Changing a nanobody against a rifampin ADP-ribosyltransferase

The target is NAD(+)--rifampin ADP-ribosyltransferase from Staphylococcus equorum.

Target sequence: MNNGRTKRSVGSRTIFHGTKVELQIGDLLQTQRISNYQNRKMNHIYFTGALDTAKWGAELAAALADEPAQEHIYIIEPMGAFENDPNVTDKKFPGNPTRSYRSTEPLRIVAKLATWERHSNDDIEQMLKGLEQLRKDGLDIIED

Starting nanobody, numbered sequentially along the chain: EVQLVESGGGLVQAGGSLRLSCVASGITDDNYQMAWYRQPPGNERDWVATIEGSEGVYADSVKGRFTVSRDNAKNTLYLQMNSLEPEDTATYYCWDDEYEIWGQGTLVTVSS

Modelled complex:
Amino acid sequence: MNNGRTKRSVGSRTIFHGTKVELQIGDLLQTQRISNYQNRKMNHIYFTGALDTAKWGAELAAALADEPAQEHIYIIEPMGAFENDPNVTDKKFPGNPTRSYRSTEPLRIVAKLATWERHSNDDIEQMLKGLEQLRKDGLDIIED
Amino acid sequence: EVQLVESGGGLVQAGGSLRLSCVASGITDDNYQMAWYRQPPGNERDWVATIEGSEGVYADSVKGRFTVSRDNAKNTLYLQMNSLEPEDTATYYCWDDEYEIWGQGTLVTVSS
């Protein structure tokens, strides 16, 4: 059986996943993980073609963790079909400005960013305050 | 249709330096990423570096030795490779996320 990794690597755009979870090259990241924001199981795994968006994923995951966590950004390969993330596309945000996606299929970890420039602590705090305000206002509806 | 053309590959001794270029035939946008990948002989294509805006990010194997940059006035992506090692021998490919295209590749051979 030909290993499809060579063909999938050719022609695939660079896709990031930001997380607090330490993963190894070759690991499969699967659905049913607990949401970092709403603390519920998720039916999709979320990822992005934009580095800046992946940074928010990693930073918010670590900031909302119950215990101190490190921020990680991985390059991933989707193992199946994926779609635009409806929470940040179309009627909410025309087009796909954050280049955000989701899939019900696993993601394979293919590389890890050695280092990257974090958003400032002030920016992260403002984002966290914004998320808390959305939750208080009942506007934190997620389509999963 | 936009195309990417890599150049600057060649034979270099270990410890040496080389600068790769990737010229896009159309206008590039800082908001989209461009990247370098490499395919060592007999191996899969591996990620090397990505630039988004002015920020470059790197695989562990090249961090501190390679620098990615771009000149939007010339629609050109660069990879400055310093302290080259034989393990850096590969065909280097340019990727543009806006157009979702690869270049044809340029061969770098690092001799002992």

Every structure and outcome here is computed, with nothing measured at the bench.

The first design, E52M, seems to hurt predicted binding badly. The nanobody's Glu52, in CDR2, hydrogen bonds to the backbone of target Leu51 and Asp52, rests against Ala50 and Leu51, and forms a salt bridge with Arg99. With methionine, no reliable binding pose emerges. A greasy side chain probably cannot replace a carboxylate that accepts hydrogen bonds from the backbone.

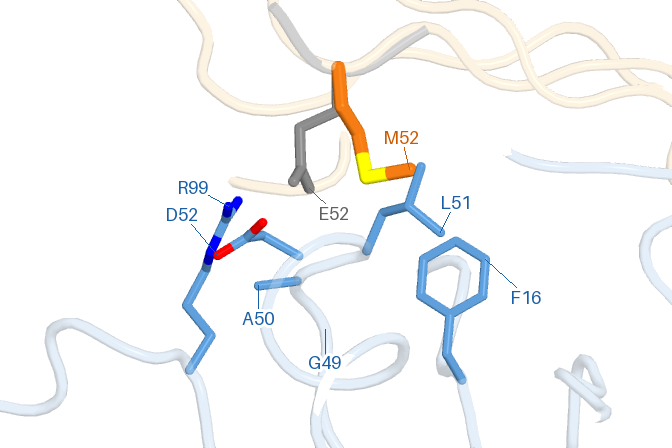
E52M overlaid on the earlier pose, with the old side chain gray, the new one orange, and target residues including Leu51, Asp52 and Arg99 blue. In every panel, a dashed line is a polar contact in that particular model; some don't hold up in repeat predictions, and the text doesn't count them.

Carrying E55V/D97G, the modelled complex appears far less stable than the starting one. Glu55, in CDR2, pairs with target Lys55 and hydrogen bonds to the backbone of Glu117, while Asp97, in CDR3, pairs with target Arg13 and Arg99. Both charges disappear and the pose becomes uncertain, but either loss could be responsible.

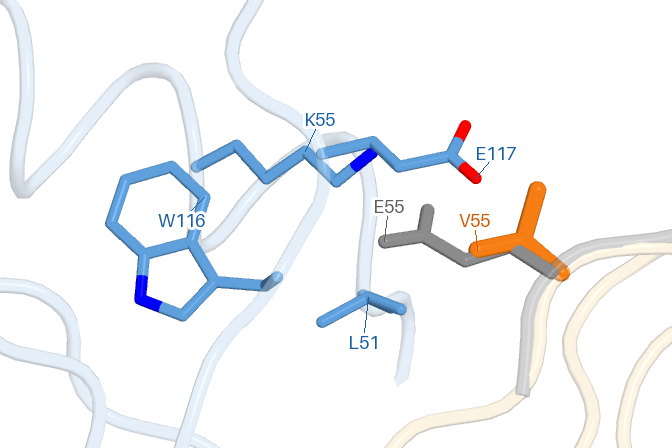
E55V on the earlier pose, near target Lys55, Trp116 and Glu117.

With E55L alone, predicted binding deteriorates sharply, again with no dependable pose. Leucine removes the like-charge pairing between the nanobody's Glu55 and target Glu117, but the salt bridge and backbone hydrogen bond it gives up apparently matter more.

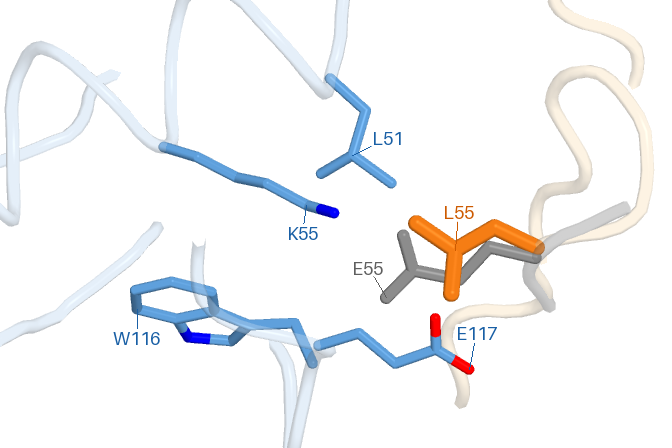
E55L on the earlier pose, beside target Lys55 and Glu117.

E52M/Y58D is predicted to do serious harm to binding, and the nanobody cannot be placed with confidence. Its Tyr58, in CDR2, makes a backbone-to-backbone hydrogen bond with target Ala114. Since E52M is so damaging by itself, this says little about aspartate at 58.

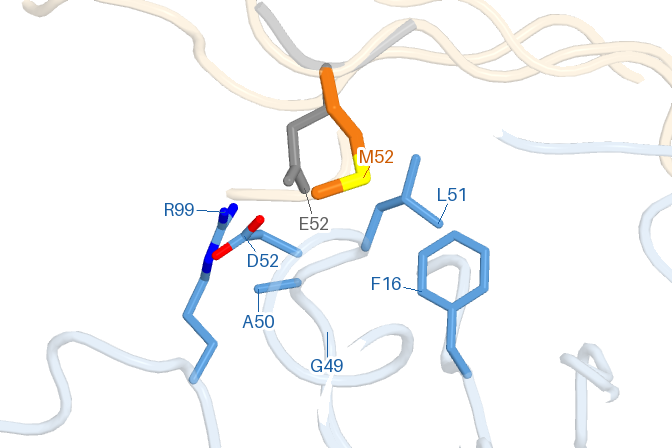
E52M on the earlier pose, near target Ala50, Leu51, Asp52 and Arg99.

Carrying N31S, the complex appears more stable in the prediction, and this becomes the working design. Asn31, in CDR1, hydrogen bonds through its backbone to target Arg99, whereas serine makes no lasting contact. The nanobody's Glu52 also loses its salt bridge to Arg99. These losses do not explain the gain, though they suggest that neither link is essential.

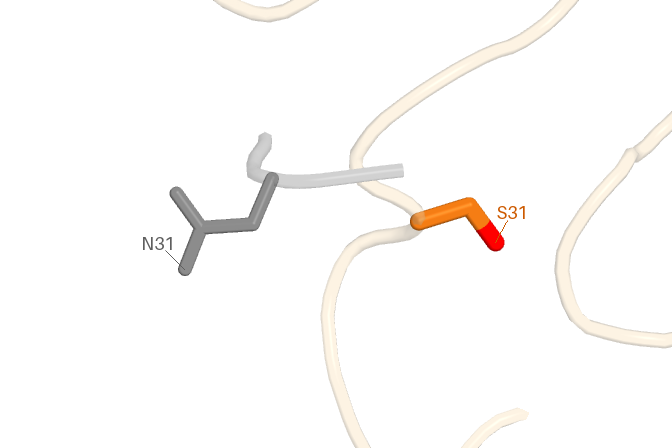
N31S with the old binder overlaid on the new pose, and no target residue near enough to draw.

With E55L/Y58P, computed binding falls far below that of the working design, and no convincing pose remains. Proline lacks a backbone NH and could disturb the link from nanobody position 58 to target Ala114. However, E55L already does comparable damage alone by removing the acid that faces target Lys55.

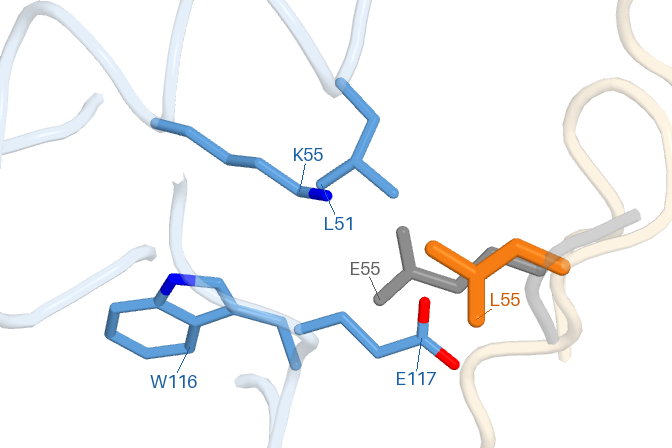
E55L on the earlier pose, among target Leu51, Lys55, Trp116 and Glu117.

D30P/E100R seems to hurt modelled binding severely, leaving the pose unresolved. Asp30, in CDR1, has no steady contact, but Glu100, in CDR3, forms salt bridges with target Arg8 and Arg13. An arginine there would plausibly be repelled, although the proline could also distort CDR1.

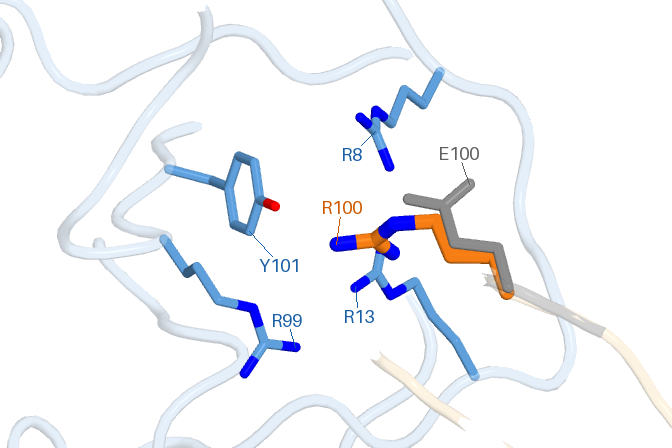
E100R on the earlier pose, near target Arg8 and Arg13.

Carrying E55D, the predicted complex appears less stable than the working design. Aspartate keeps the salt bridge to target Lys55 and the hydrogen bond to the Glu117 backbone, and now touches Leu51 and Trp116. But the pose shifts. The nanobody's Thr50 and Ser54 gain hydrogen bonds to target Thr14 and Glu117 respectively, while framework Tyr37 loses its bond to Thr14 and framework Trp47 leaves Ala111 and Leu113. The shorter acid may reach its partners only by pulling the nanobody out of place.

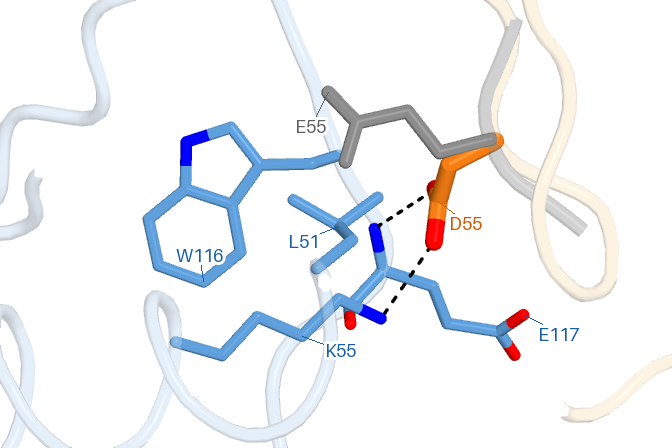
E55D with the old binder on the new pose, near target Leu51, Lys55, Trp116 and Glu117.

With E52V, predicted binding drops steeply and the pose is again unreliable. In the working design, the nanobody's Glu52 no longer pairs with target Arg99 but still hydrogen bonds to the backbone of Leu51 and Asp52. Valine, like methionine, cannot take over those bonds, which points to them as the real anchor.

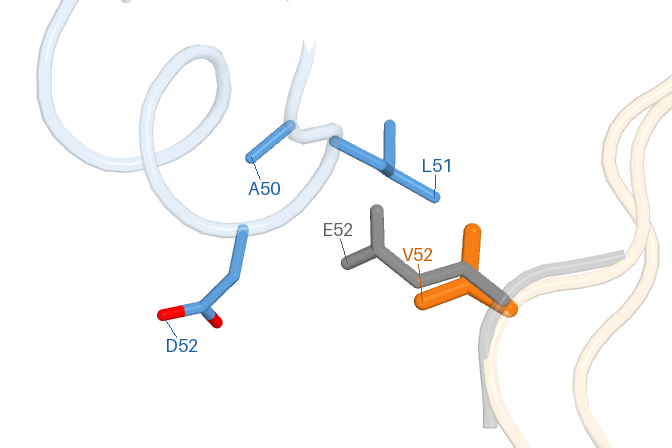
E52V on the earlier pose, beside target Ala50, Leu51 and Asp52.

Y58W/D97E looks very harmful to binding in the model. Tryptophan preserves the backbone bond to target Ala114. Glutamate, however, loses Asp97's salt bridges to target Arg13 and Arg99, and only grazes Gly49 and Arg99. The longer acid may simply not fit, although the two changes are not separated here.

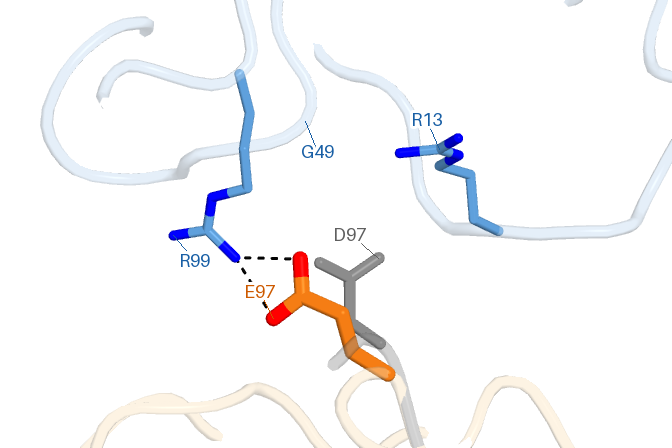
D97E near target Arg13, Gly49 and Arg99.

Carrying V57T, the computed complex appears much less stable and has no well-defined pose. Val57, in CDR2, sits against target Leu51, Leu113 and Trp116. Threonine has nearly the same shape but swaps a methyl for a hydroxyl, which is probably costly to bury in this hydrophobic patch.

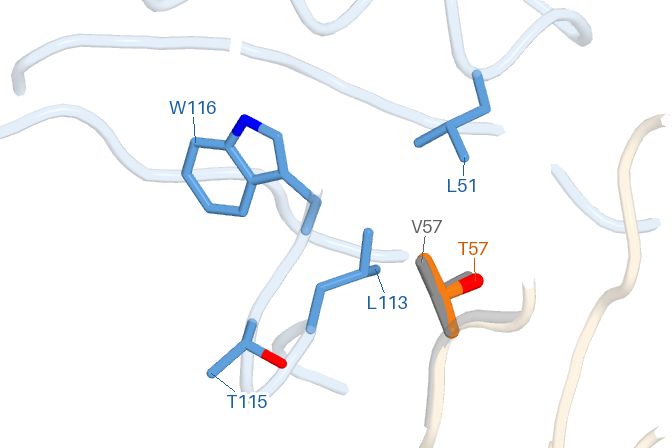
V57T on the earlier pose, among target Leu51, Leu113 and Trp116.

With E98D/E100R, expected binding deteriorates greatly, and the model settles on no trustworthy pose. Glu98, in CDR3, has no regular target partner, while Glu100 pairs with target Arg8 and Arg13. Both designs with this charge reversal fare badly, making it the likely cause, though it is never tested alone.

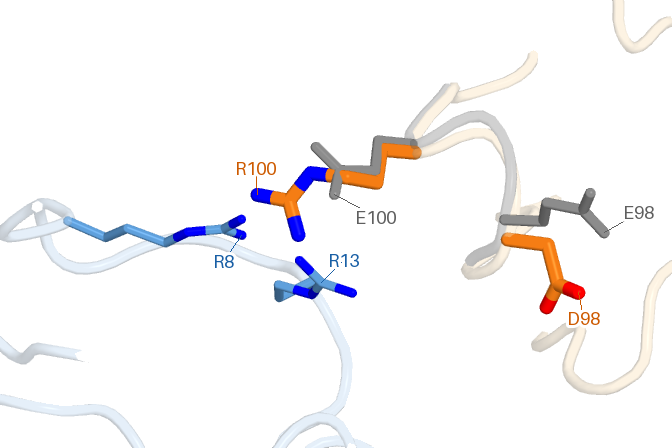
E100R and E98D on the earlier pose, with target Arg8 and Arg13.

W95N/E98D seems to help predicted binding, and both changes join N31S in the working design. In CDR3, Trp95 leans on target Arg13, whereas the smaller, polar asparagine hydrogen bonds to the backbone of Ser12. Position 98 has no steady contact before or after. The new bond is an appealing explanation, but an indirect effect of Asp98 on the loop remains possible.

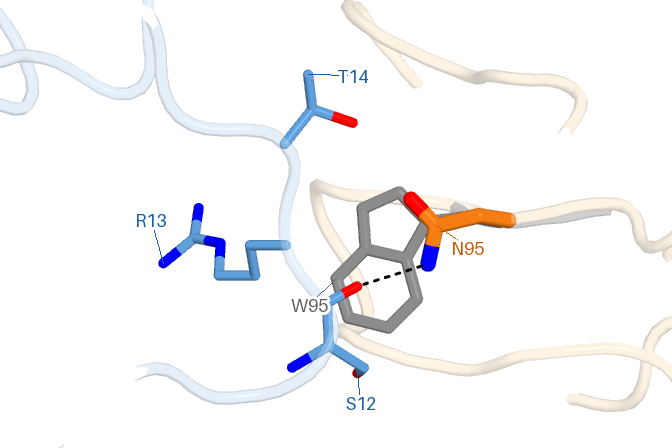
W95N beside target Ser12, Arg13 and Thr14.

Carrying T50S/E100Y, the modelled complex appears far less stable than the working design and adopts a different pose. Thr50, in CDR2, only brushes target Thr14 and Phe16, while serine hydrogen bonds to Thr14. Tyrosine at 100 gives up the salt bridge to target Arg13, lying instead against Arg8 and Glu77 and hydrogen bonding to the latter. The new bonds apparently cannot make up for the lost arrangement, though neither change can be blamed alone.

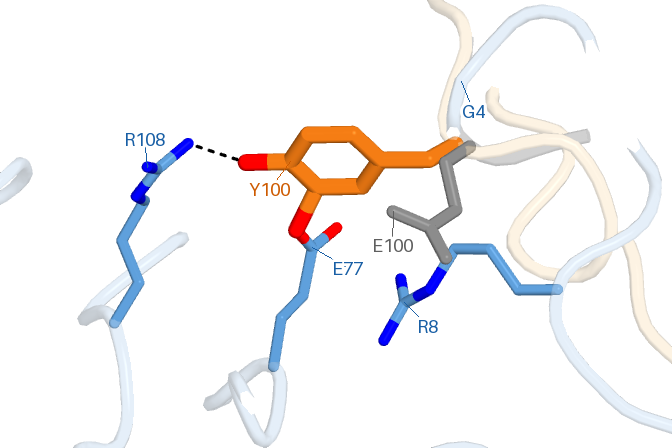
E100Y with the old binder on the new pose, near target Arg8 and Glu77.

With Y58W/A59E, predicted binding stays about the same, and neither change is kept. Tryptophan retains the backbone bond to target Ala114 and adds packing against it, while CDR2 position 59 barely reaches the target as either residue. Elsewhere, gains and losses may cancel: the nanobody's Asp60, for example, trades packing on Ala114 for a backbone bond with target Lys112, and Asn95 loses its bond to Ser12. Tolerance of tryptophan here strengthens the suspicion that D97E drove the earlier Y58W/D97E result.

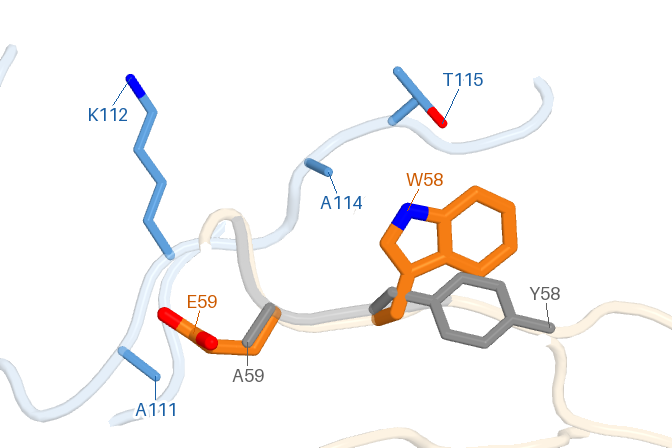
Y58W and A59E alongside target Ala111, Lys112, Ala114 and Thr115.

E55R/V57L seems to weaken computed binding drastically. The nanobody takes a different pose in which neither new residue holds a contact. Arginine would bring a positive charge up to target Lys55, and leucine may be too large for valine's place against Leu51, Leu113 and Trp116. Either could dislodge CDR2.

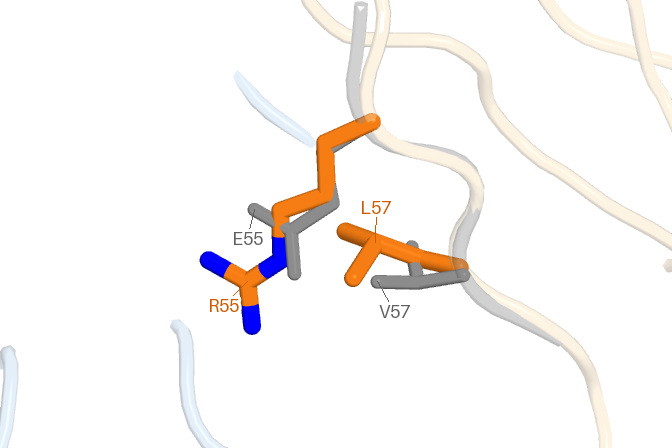
E55R and V57L with the old binder on the new pose, and no target residue close enough to draw.

Carrying E52W/D97N, the predicted complex appears far less stable and lacks a credible pose. Bulky tryptophan cannot accept Glu52's hydrogen bonds from the backbone of target Leu51 and Asp52. Asparagine keeps Asp97's shape but lacks the charge for salt bridges to target Arg13 and Arg99. Their separate costs are unknown.

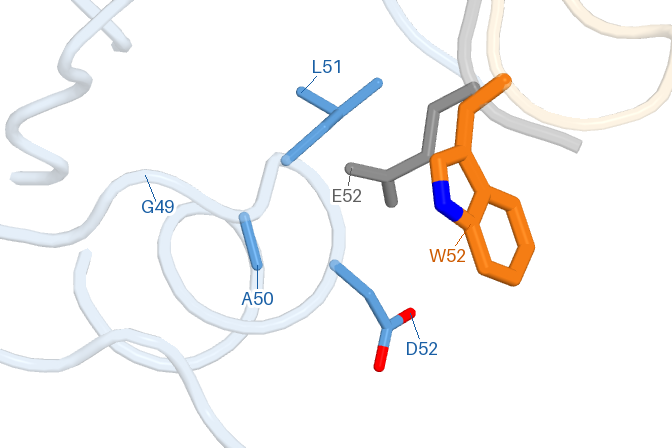
E52W on the earlier pose, near target Gly49, Ala50, Leu51 and Asp52.

The best design overall carries N31S/W95N/E98D. It is predicted to bind far better than the starting nanobody, with a confidently modelled interface.

Final sequence: EVQLVESGGGLVQAGGSLRLSCVASGITDDSYQMAWYRQPPGNERDWVATIEGSEGVYADSVKGRFTVSRDNAKNTLYLQMNSLEPEDTATYYCNDDDYEIWGQGTLVTVSS

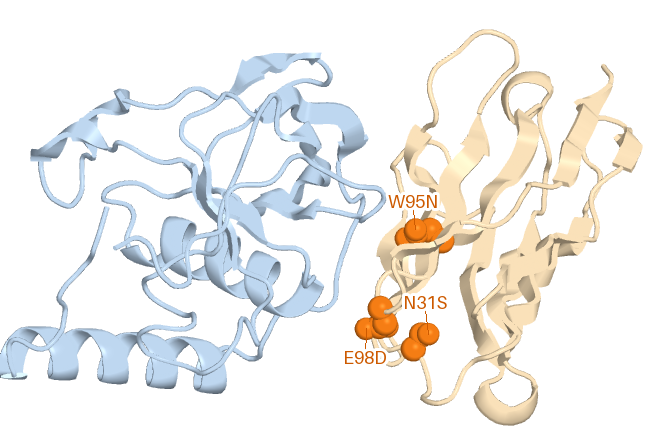
The whole final complex, with the target pale blue, the nanobody pale orange, and side chains that differ from the start as orange spheres.

For this target, the predictions most clearly favor three CDR2 residues: glutamate at 52 to accept hydrogen bonds from the backbone of target Leu51 and Asp52, glutamate at 55 to reach Lys55 and the Glu117 backbone, and a compact hydrophobic valine at 57 against Leu51, Leu113 and Trp116. Nanobody position 58 bonds to target Ala114 through its backbone and appears to take either tyrosine or tryptophan. Framework Tyr37 and Trp47, never varied, add a hydrogen bond to target Thr14 and packing on Ile75, Ala111 and Leu113.

On the target's arginine-rich side, the predictions favor acids in CDR3, with Asp97 facing Arg13 and Arg99 and Glu100 facing Arg13, although that evidence comes from paired changes. They also favor serine at nanobody position 31 and, together with Asp98, an asparagine at 95 that can reach the target's Ser12 backbone. They argue against hydrophobic residues at nanobody positions 52 and 55, a shorter acid at 55, a hydroxyl at 57 and, less certainly, lengthening Asp97 or removing or reversing the charge at 97 or 100.